# Side-chain substitutions in a minibinder against a DUF4258 protein

The target was a DUF4258 domain-containing protein from Gammaproteobacteria: MKVRKTKKWLAENDHLIHATMQKVASHVQREEGEWVLNTITLEGQDIPFKYKRRRRYKSLNGARVDIVYYPDKEVIARMTFEYMKVVKIALS

The starting design was a 90-residue minibinder: PSEGELKREARRLVRYVRRVHNRVIGQIKDKMPYVARILQRIYRAFLRDVAKESAAATIDIAKEFAAYLLFQGKDTQEQIAKEEAEEQQQ

The site spanned several of the target's strands and their neighboring loops. The binder's second helix ran from target Ala25 and Thr41, past the loop carrying Asp46, Ile47 and Pro48, to the hydrophobic side chains of Phe81 and Met79. Its third helix met target Ile76, Ala77 and Arg78, then continued toward Val28, Arg30 and Arg56.

All structures and changes in binding described here were computed, not measured. Each candidate carried one substitution in the binder and was compared with the working design, the best sequence up to that point.

## Contacts with Met79 and Arg56 of the target

Methionine in place of Phe46 brought a large predicted loss in complex formation. In the starting design, this phenylalanine on the second helix rested against target Met79. With methionine there, the binder could not be placed on the target with confidence, so there were no new contacts to interpret. Both side chains are hydrophobic, which suggested that the ring's size or rigidity mattered too.

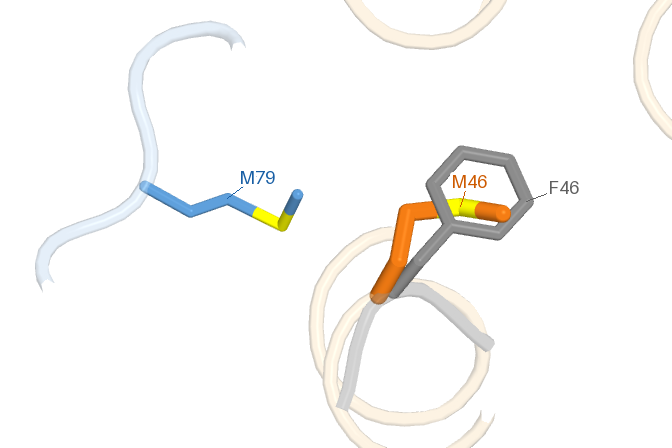
Methionine in place of binder Phe46, laid onto the earlier pose beside target Met79, with the old side chain in gray, the new one in orange and target residues in blue. Dashes in these pictures mark polar contacts in a single prediction; only those that persist from model to model count as bonds in the text.

With glutamate in place of Lys82, binding was predicted to be preserved. The lysine, on the third helix, had held its positive charge near target Arg56, and glutamate turned that pairing into a salt bridge. Elsewhere, binder Glu64 stopped packing against target Arg78. The better charge match brought no net benefit, and the working design kept its lysine.

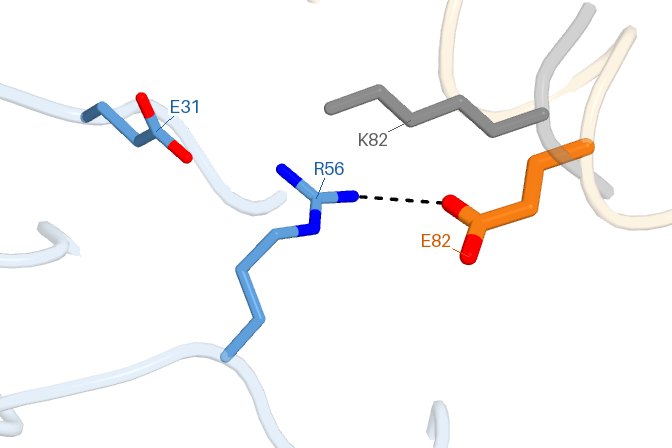
Glutamate in place of binder Lys82, with target Glu31 and Arg56.

Our calculations indicated that arginine in place of Phe46 strongly disfavored complex formation. Again, no reliable arrangement of the two proteins emerged. Arginine is large, but its flexible chain and charged tip were probably poor stand-ins for a flat, nonpolar ring against target Met79. Phenylalanine stayed.

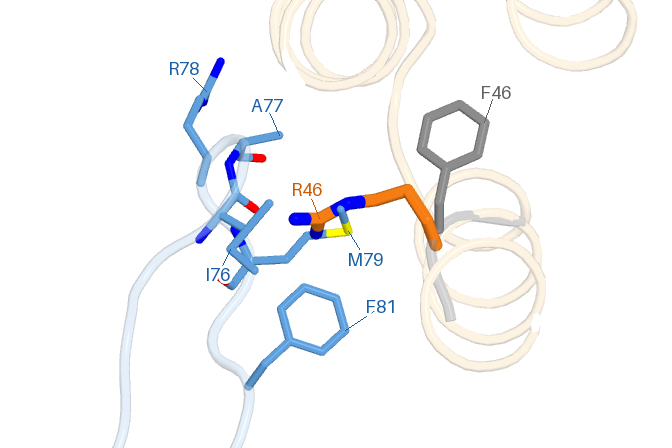
Arginine in place of binder Phe46, laid onto the earlier pose with target Ile76, Ala77, Arg78, Met79 and Phe81.

## Along the target's Asp46 and Arg78 loops

For valine in place of Arg37, the predicted consequence was a loss in binding. Both side chains only grazed target Asp46 from the second helix, and binder Arg41 even gained a salt bridge to that aspartate, so the contacts did not explain the result. Valine's poor fit to helical backbones may have contributed. The substitution was dropped.

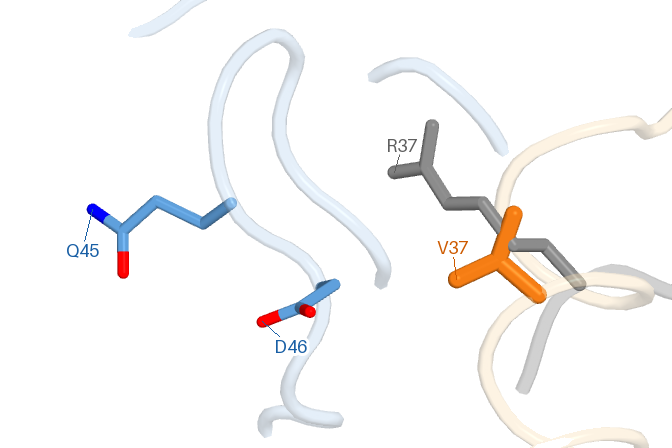
Valine in place of binder Arg37, with target Gln45 and Asp46.

With tyrosine in place of Ile61, modelled binding was severely impaired. The isoleucine, on the third helix, had made only glancing contact with target Ala77 and Arg78, yet the tyrosine candidate gave no trustworthy complex. A bulky ring may have crowded that loop or disturbed the packing of the binder's own helices. Light contact need not mean spare room, and isoleucine was retained.

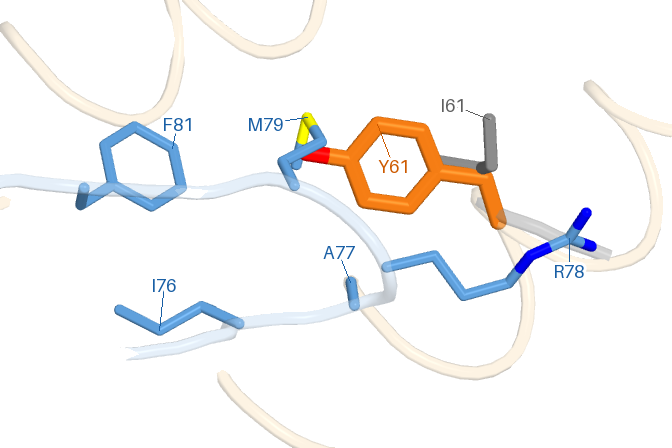
Tyrosine in place of binder Ile61, laid onto the earlier pose with target Ile76, Ala77, Arg78, Met79 and Phe81.

The calculations indicated that valine in place of Ile38 weighed heavily against complex formation. From the second helix, the isoleucine had nestled against target Asp46, Ile47 and Pro48, whereas valine left the binder's position uncertain. Valine is similarly branched and nonpolar but one carbon smaller, so the fit against this loop probably depended on isoleucine's extra reach. The working design was unchanged.

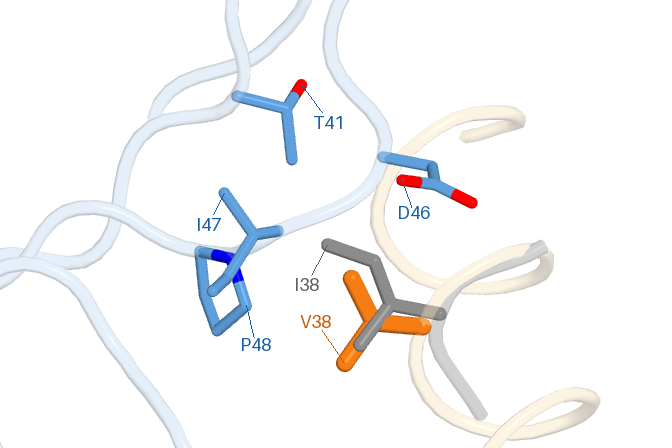
Valine in place of binder Ile38, laid onto the earlier pose with target Thr41, Asp46, Ile47 and Pro48.

## Polar side chains on the binder's third helix

Histidine in place of Gln79 produced a large loss in predicted binding. The glutamine had lain against target Val28 and formed a hydrogen bond to the backbone of target Gln29. Histidine gave no dependable model of the complex and was set aside. It can form hydrogen bonds too, but its stiffer ring may have been unable to meet the strand at the same distance and angle.

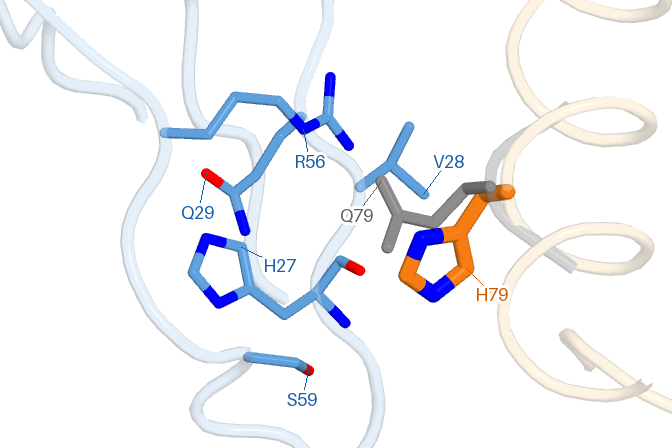
Histidine in place of binder Gln79, laid onto the earlier pose with target His27, Val28, Gln29, Arg56 and Ser59.

Binding with methionine in place of Glu64 was predicted to be greatly impaired. The glutamate had packed against target Ala77 and Arg78, and without it the binding arrangement was uncertain. Methionine offers similar length but no charge, so an acidic group near the target's arginine may have been important. Glutamate remained.

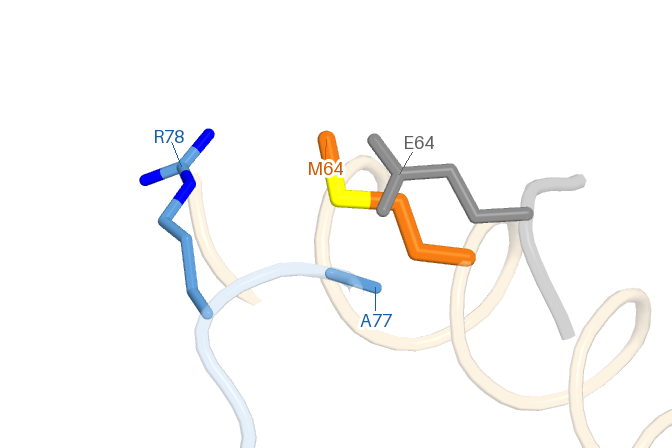
Methionine in place of binder Glu64, with target Ala77 and Arg78.

## The target strand carrying Met79 and Phe81

Our calculations indicated that arginine in place of Ile42 strongly favored complex formation. The isoleucine, on the second helix, had packed only against target Phe81. Arginine kept that contact while adding a salt bridge to target Glu74 and a hydrogen bond to the backbone of target Glu82. Its length plausibly let it cover the aromatic ring and still reach partners beyond.

The surrounding interface shifted as well. Binder Tyr34 settled against target Gly44, and binder Arg37 against target Asp46. Binder Phe65 traded target Ile76 for Phe81, while binder Ala45 lost its contact with that ring. This candidate became the working design.

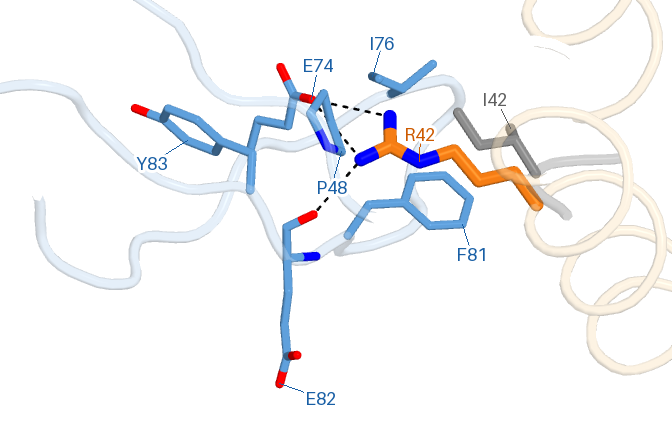
Arginine in place of binder Ile42, with target Pro48, Glu74, Ile76, Phe81, Glu82 and Tyr83.

Lysine in place of Asp49 gave a predicted gain in complex formation. Both residues leaned on target Met79 from the second helix, and lysine made no new salt bridge. Nearby, binder Ala45 regained its contact with target Phe81 as binder Phe65 lost its own. Lysine's longer hydrocarbon stem may have suited the methionine better than a short, acidic side chain, although the contacts left the cause open. It was carried forward alongside Arg42.

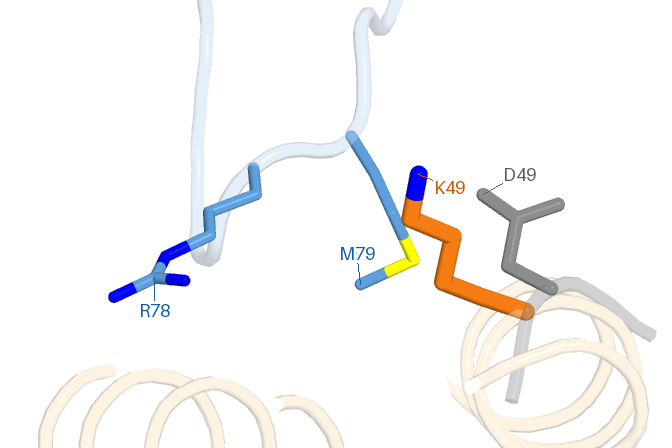
Lysine in place of binder Asp49, with target Arg78 and Met79.

## Facing the target's Arg30 and Arg78

With glutamate in place of Asp75, computed binding was essentially preserved. Either acid on the third helix packed against target Arg30 and formed a salt bridge with it, so the pairing appeared to tolerate the extra length. Binder Phe71 also came into contact with that arginine, without a clear benefit. The working design kept aspartate.

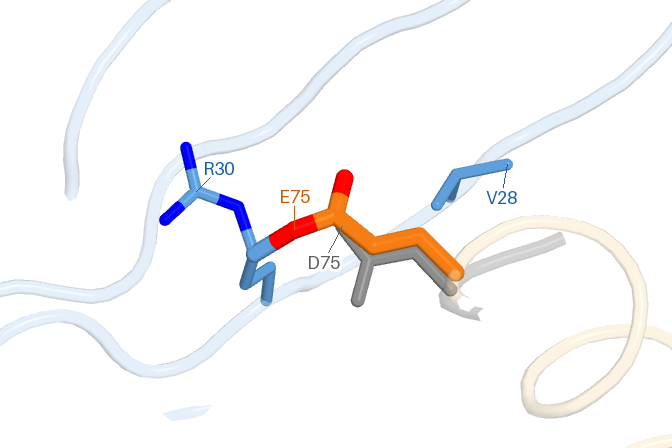
Glutamate in place of binder Asp75, with target Val28 and Arg30.

In the calculations, glutamine in place of Asp60 was neutral toward complex formation. The aspartate, also on the third helix, had both packed against target Arg78 and formed a salt bridge with it. Uncharged glutamine kept only the packing, suggesting that this bridge contributed little. With no advantage, the substitution was not adopted.

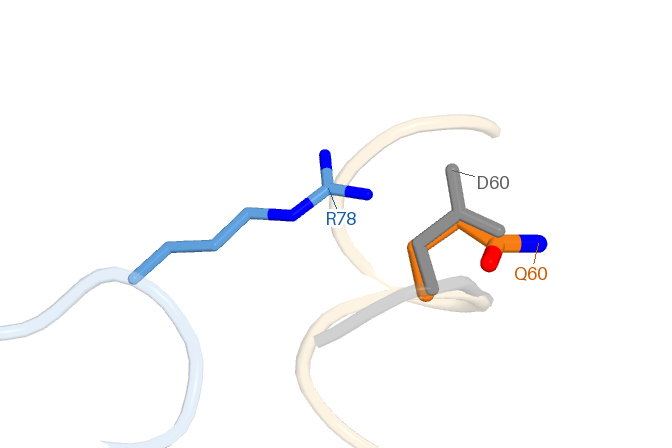
Glutamine in place of binder Asp60, with target Arg78.

Glutamate in place of Asp60 made no appreciable difference to predicted binding. It still touched target Arg78, but the salt bridge disappeared even though the negative charge remained. That was another sign that the bridge was dispensable, and aspartate stayed.

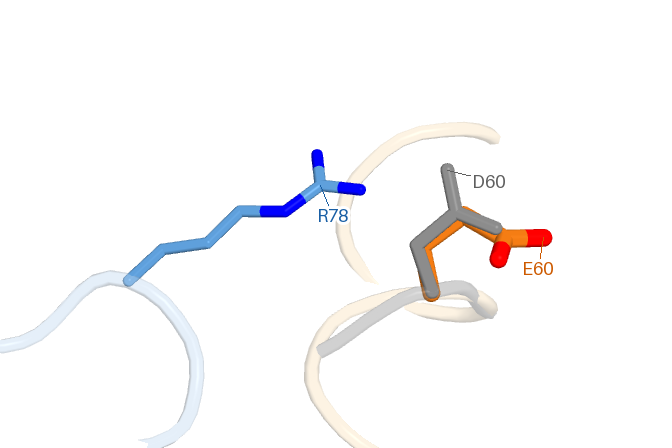
Glutamate in place of binder Asp60, with target Arg78.

Binding with proline in place of Asp60 was expected to hold steady. Proline lay against target Arg78 without a salt bridge, and binder Glu64 picked up packing against the same arginine. Proline often disrupts helices because it lacks a backbone amide hydrogen, but the model accommodated it here. It was not carried forward.

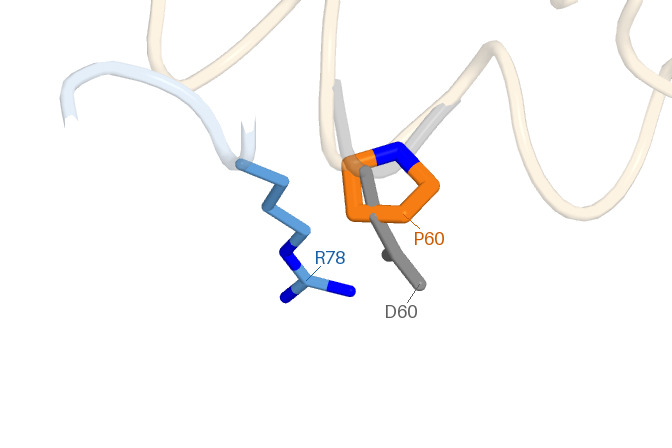
Proline in place of binder Asp60, with target Arg78.

Our calculations indicated that tryptophan in place of Asp60 neither favored nor disfavored the complex. The large ring preserved the packing against target Arg78 and gave up the salt bridge, while binder Tyr34 gained a contact with target Gln45. Position 60 therefore seemed largely indifferent to both size and charge, and the working design stood.

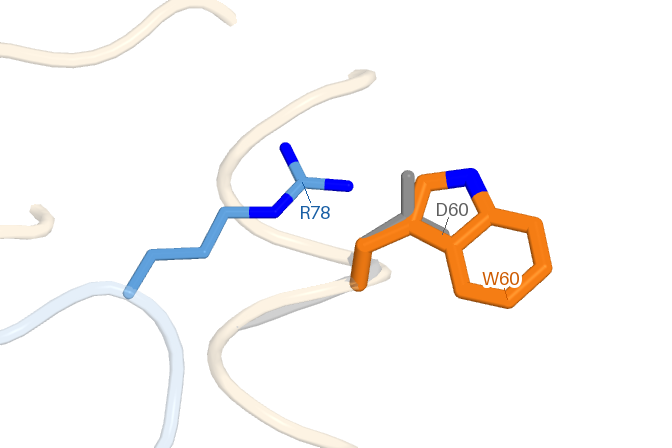
Tryptophan in place of binder Asp60, with target Arg78.

## The binder's second helix over the target's strands

For aspartate in place of Tyr34, the prediction was little change in complex formation. In the working design, the tyrosine covered target Ala25, Thr41 and Glu43 and formed a hydrogen bond to the backbone of target Gly44. Aspartate retained only the contacts with Ala25 and Thr41. The ring's further contacts apparently added little overall, but nothing was gained by removing them, and tyrosine stayed.

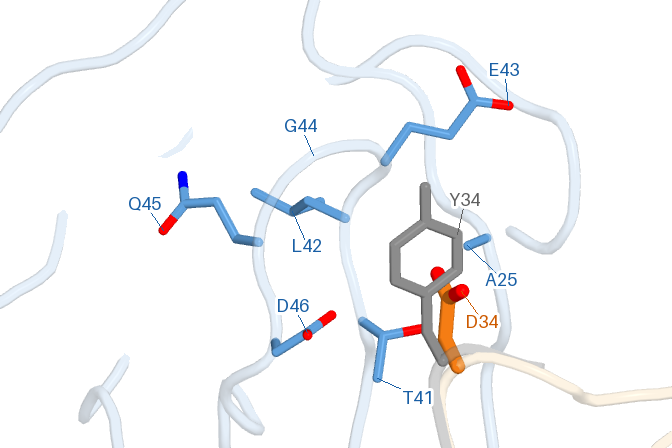
Aspartate in place of binder Tyr34, with target Ala25, Thr41, Leu42, Glu43, Gly44, Gln45 and Asp46.

With tyrosine in place of Arg42, predicted binding was preserved. Tyrosine gave up the salt bridge to target Glu74 and the hydrogen bond to the backbone of target Glu82, and packed against target Ile76 as well as Phe81. Arginine's advantage over isoleucine thus did not appear to require a positive charge. More likely, a large side chain could engage the surface around target Phe81 through either polar bonds or broader packing. Arginine was retained.

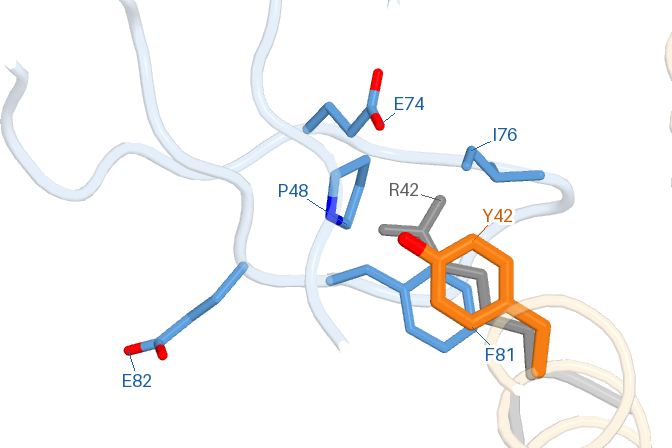
Tyrosine in place of binder Arg42, with target Pro48, Glu74, Ile76, Phe81 and Glu82.

## The interface as a whole

The best design overall combined arginine in place of Ile42 with lysine in place of Asp49, and was predicted to bind far better than the start.

Its sequence was: PSEGELKREARRLVRYVRRVHNRVIGQIKDKMPYVARILQRRYRAFLRKVAKESAAATIDIAKEFAAYLLFQGKDTQEQIAKEEAEEQQQ

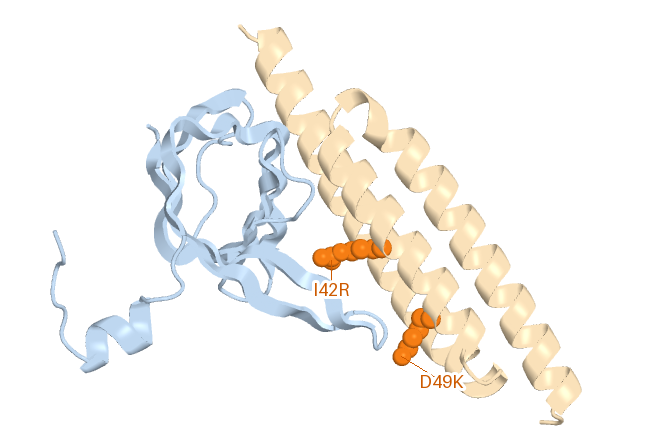
The whole final complex, with the target in pale blue, the binder in pale orange and the substituted binder side chains, Arg42 and Lys49, as orange spheres.

On the binder's second helix, the predictions favored isoleucine at 38 against the target's Asp46 to Pro48 loop, and phenylalanine at 46 against target Met79. They preferred a large side chain at 42 over target Phe81, with arginine and tyrosine performing alike, and lysine over aspartate at 49. On the third helix, they favored isoleucine at 61 and glutamate at 64 beside target Ala77 and Arg78, along with glutamine at 79 to reach the backbone of target Gln29. Most of these preferences rested on a single comparison.

The predictions argued against shortening binder Ile38, removing the ring of Phe46, enlarging Ile61 to tyrosine, or putting valine at 37, methionine at 64 or histidine at 79. Binder positions 34, 60, 75 and 82 tolerated the substitutions tried, and neither adding a salt bridge at 82 nor removing one at 60 made a clear difference. In these models, the target chiefly rewarded side chains of suitable shape and reach along its Asp46 loop and its Ile76 to Phe81 stretch, supported by a few well-placed polar groups.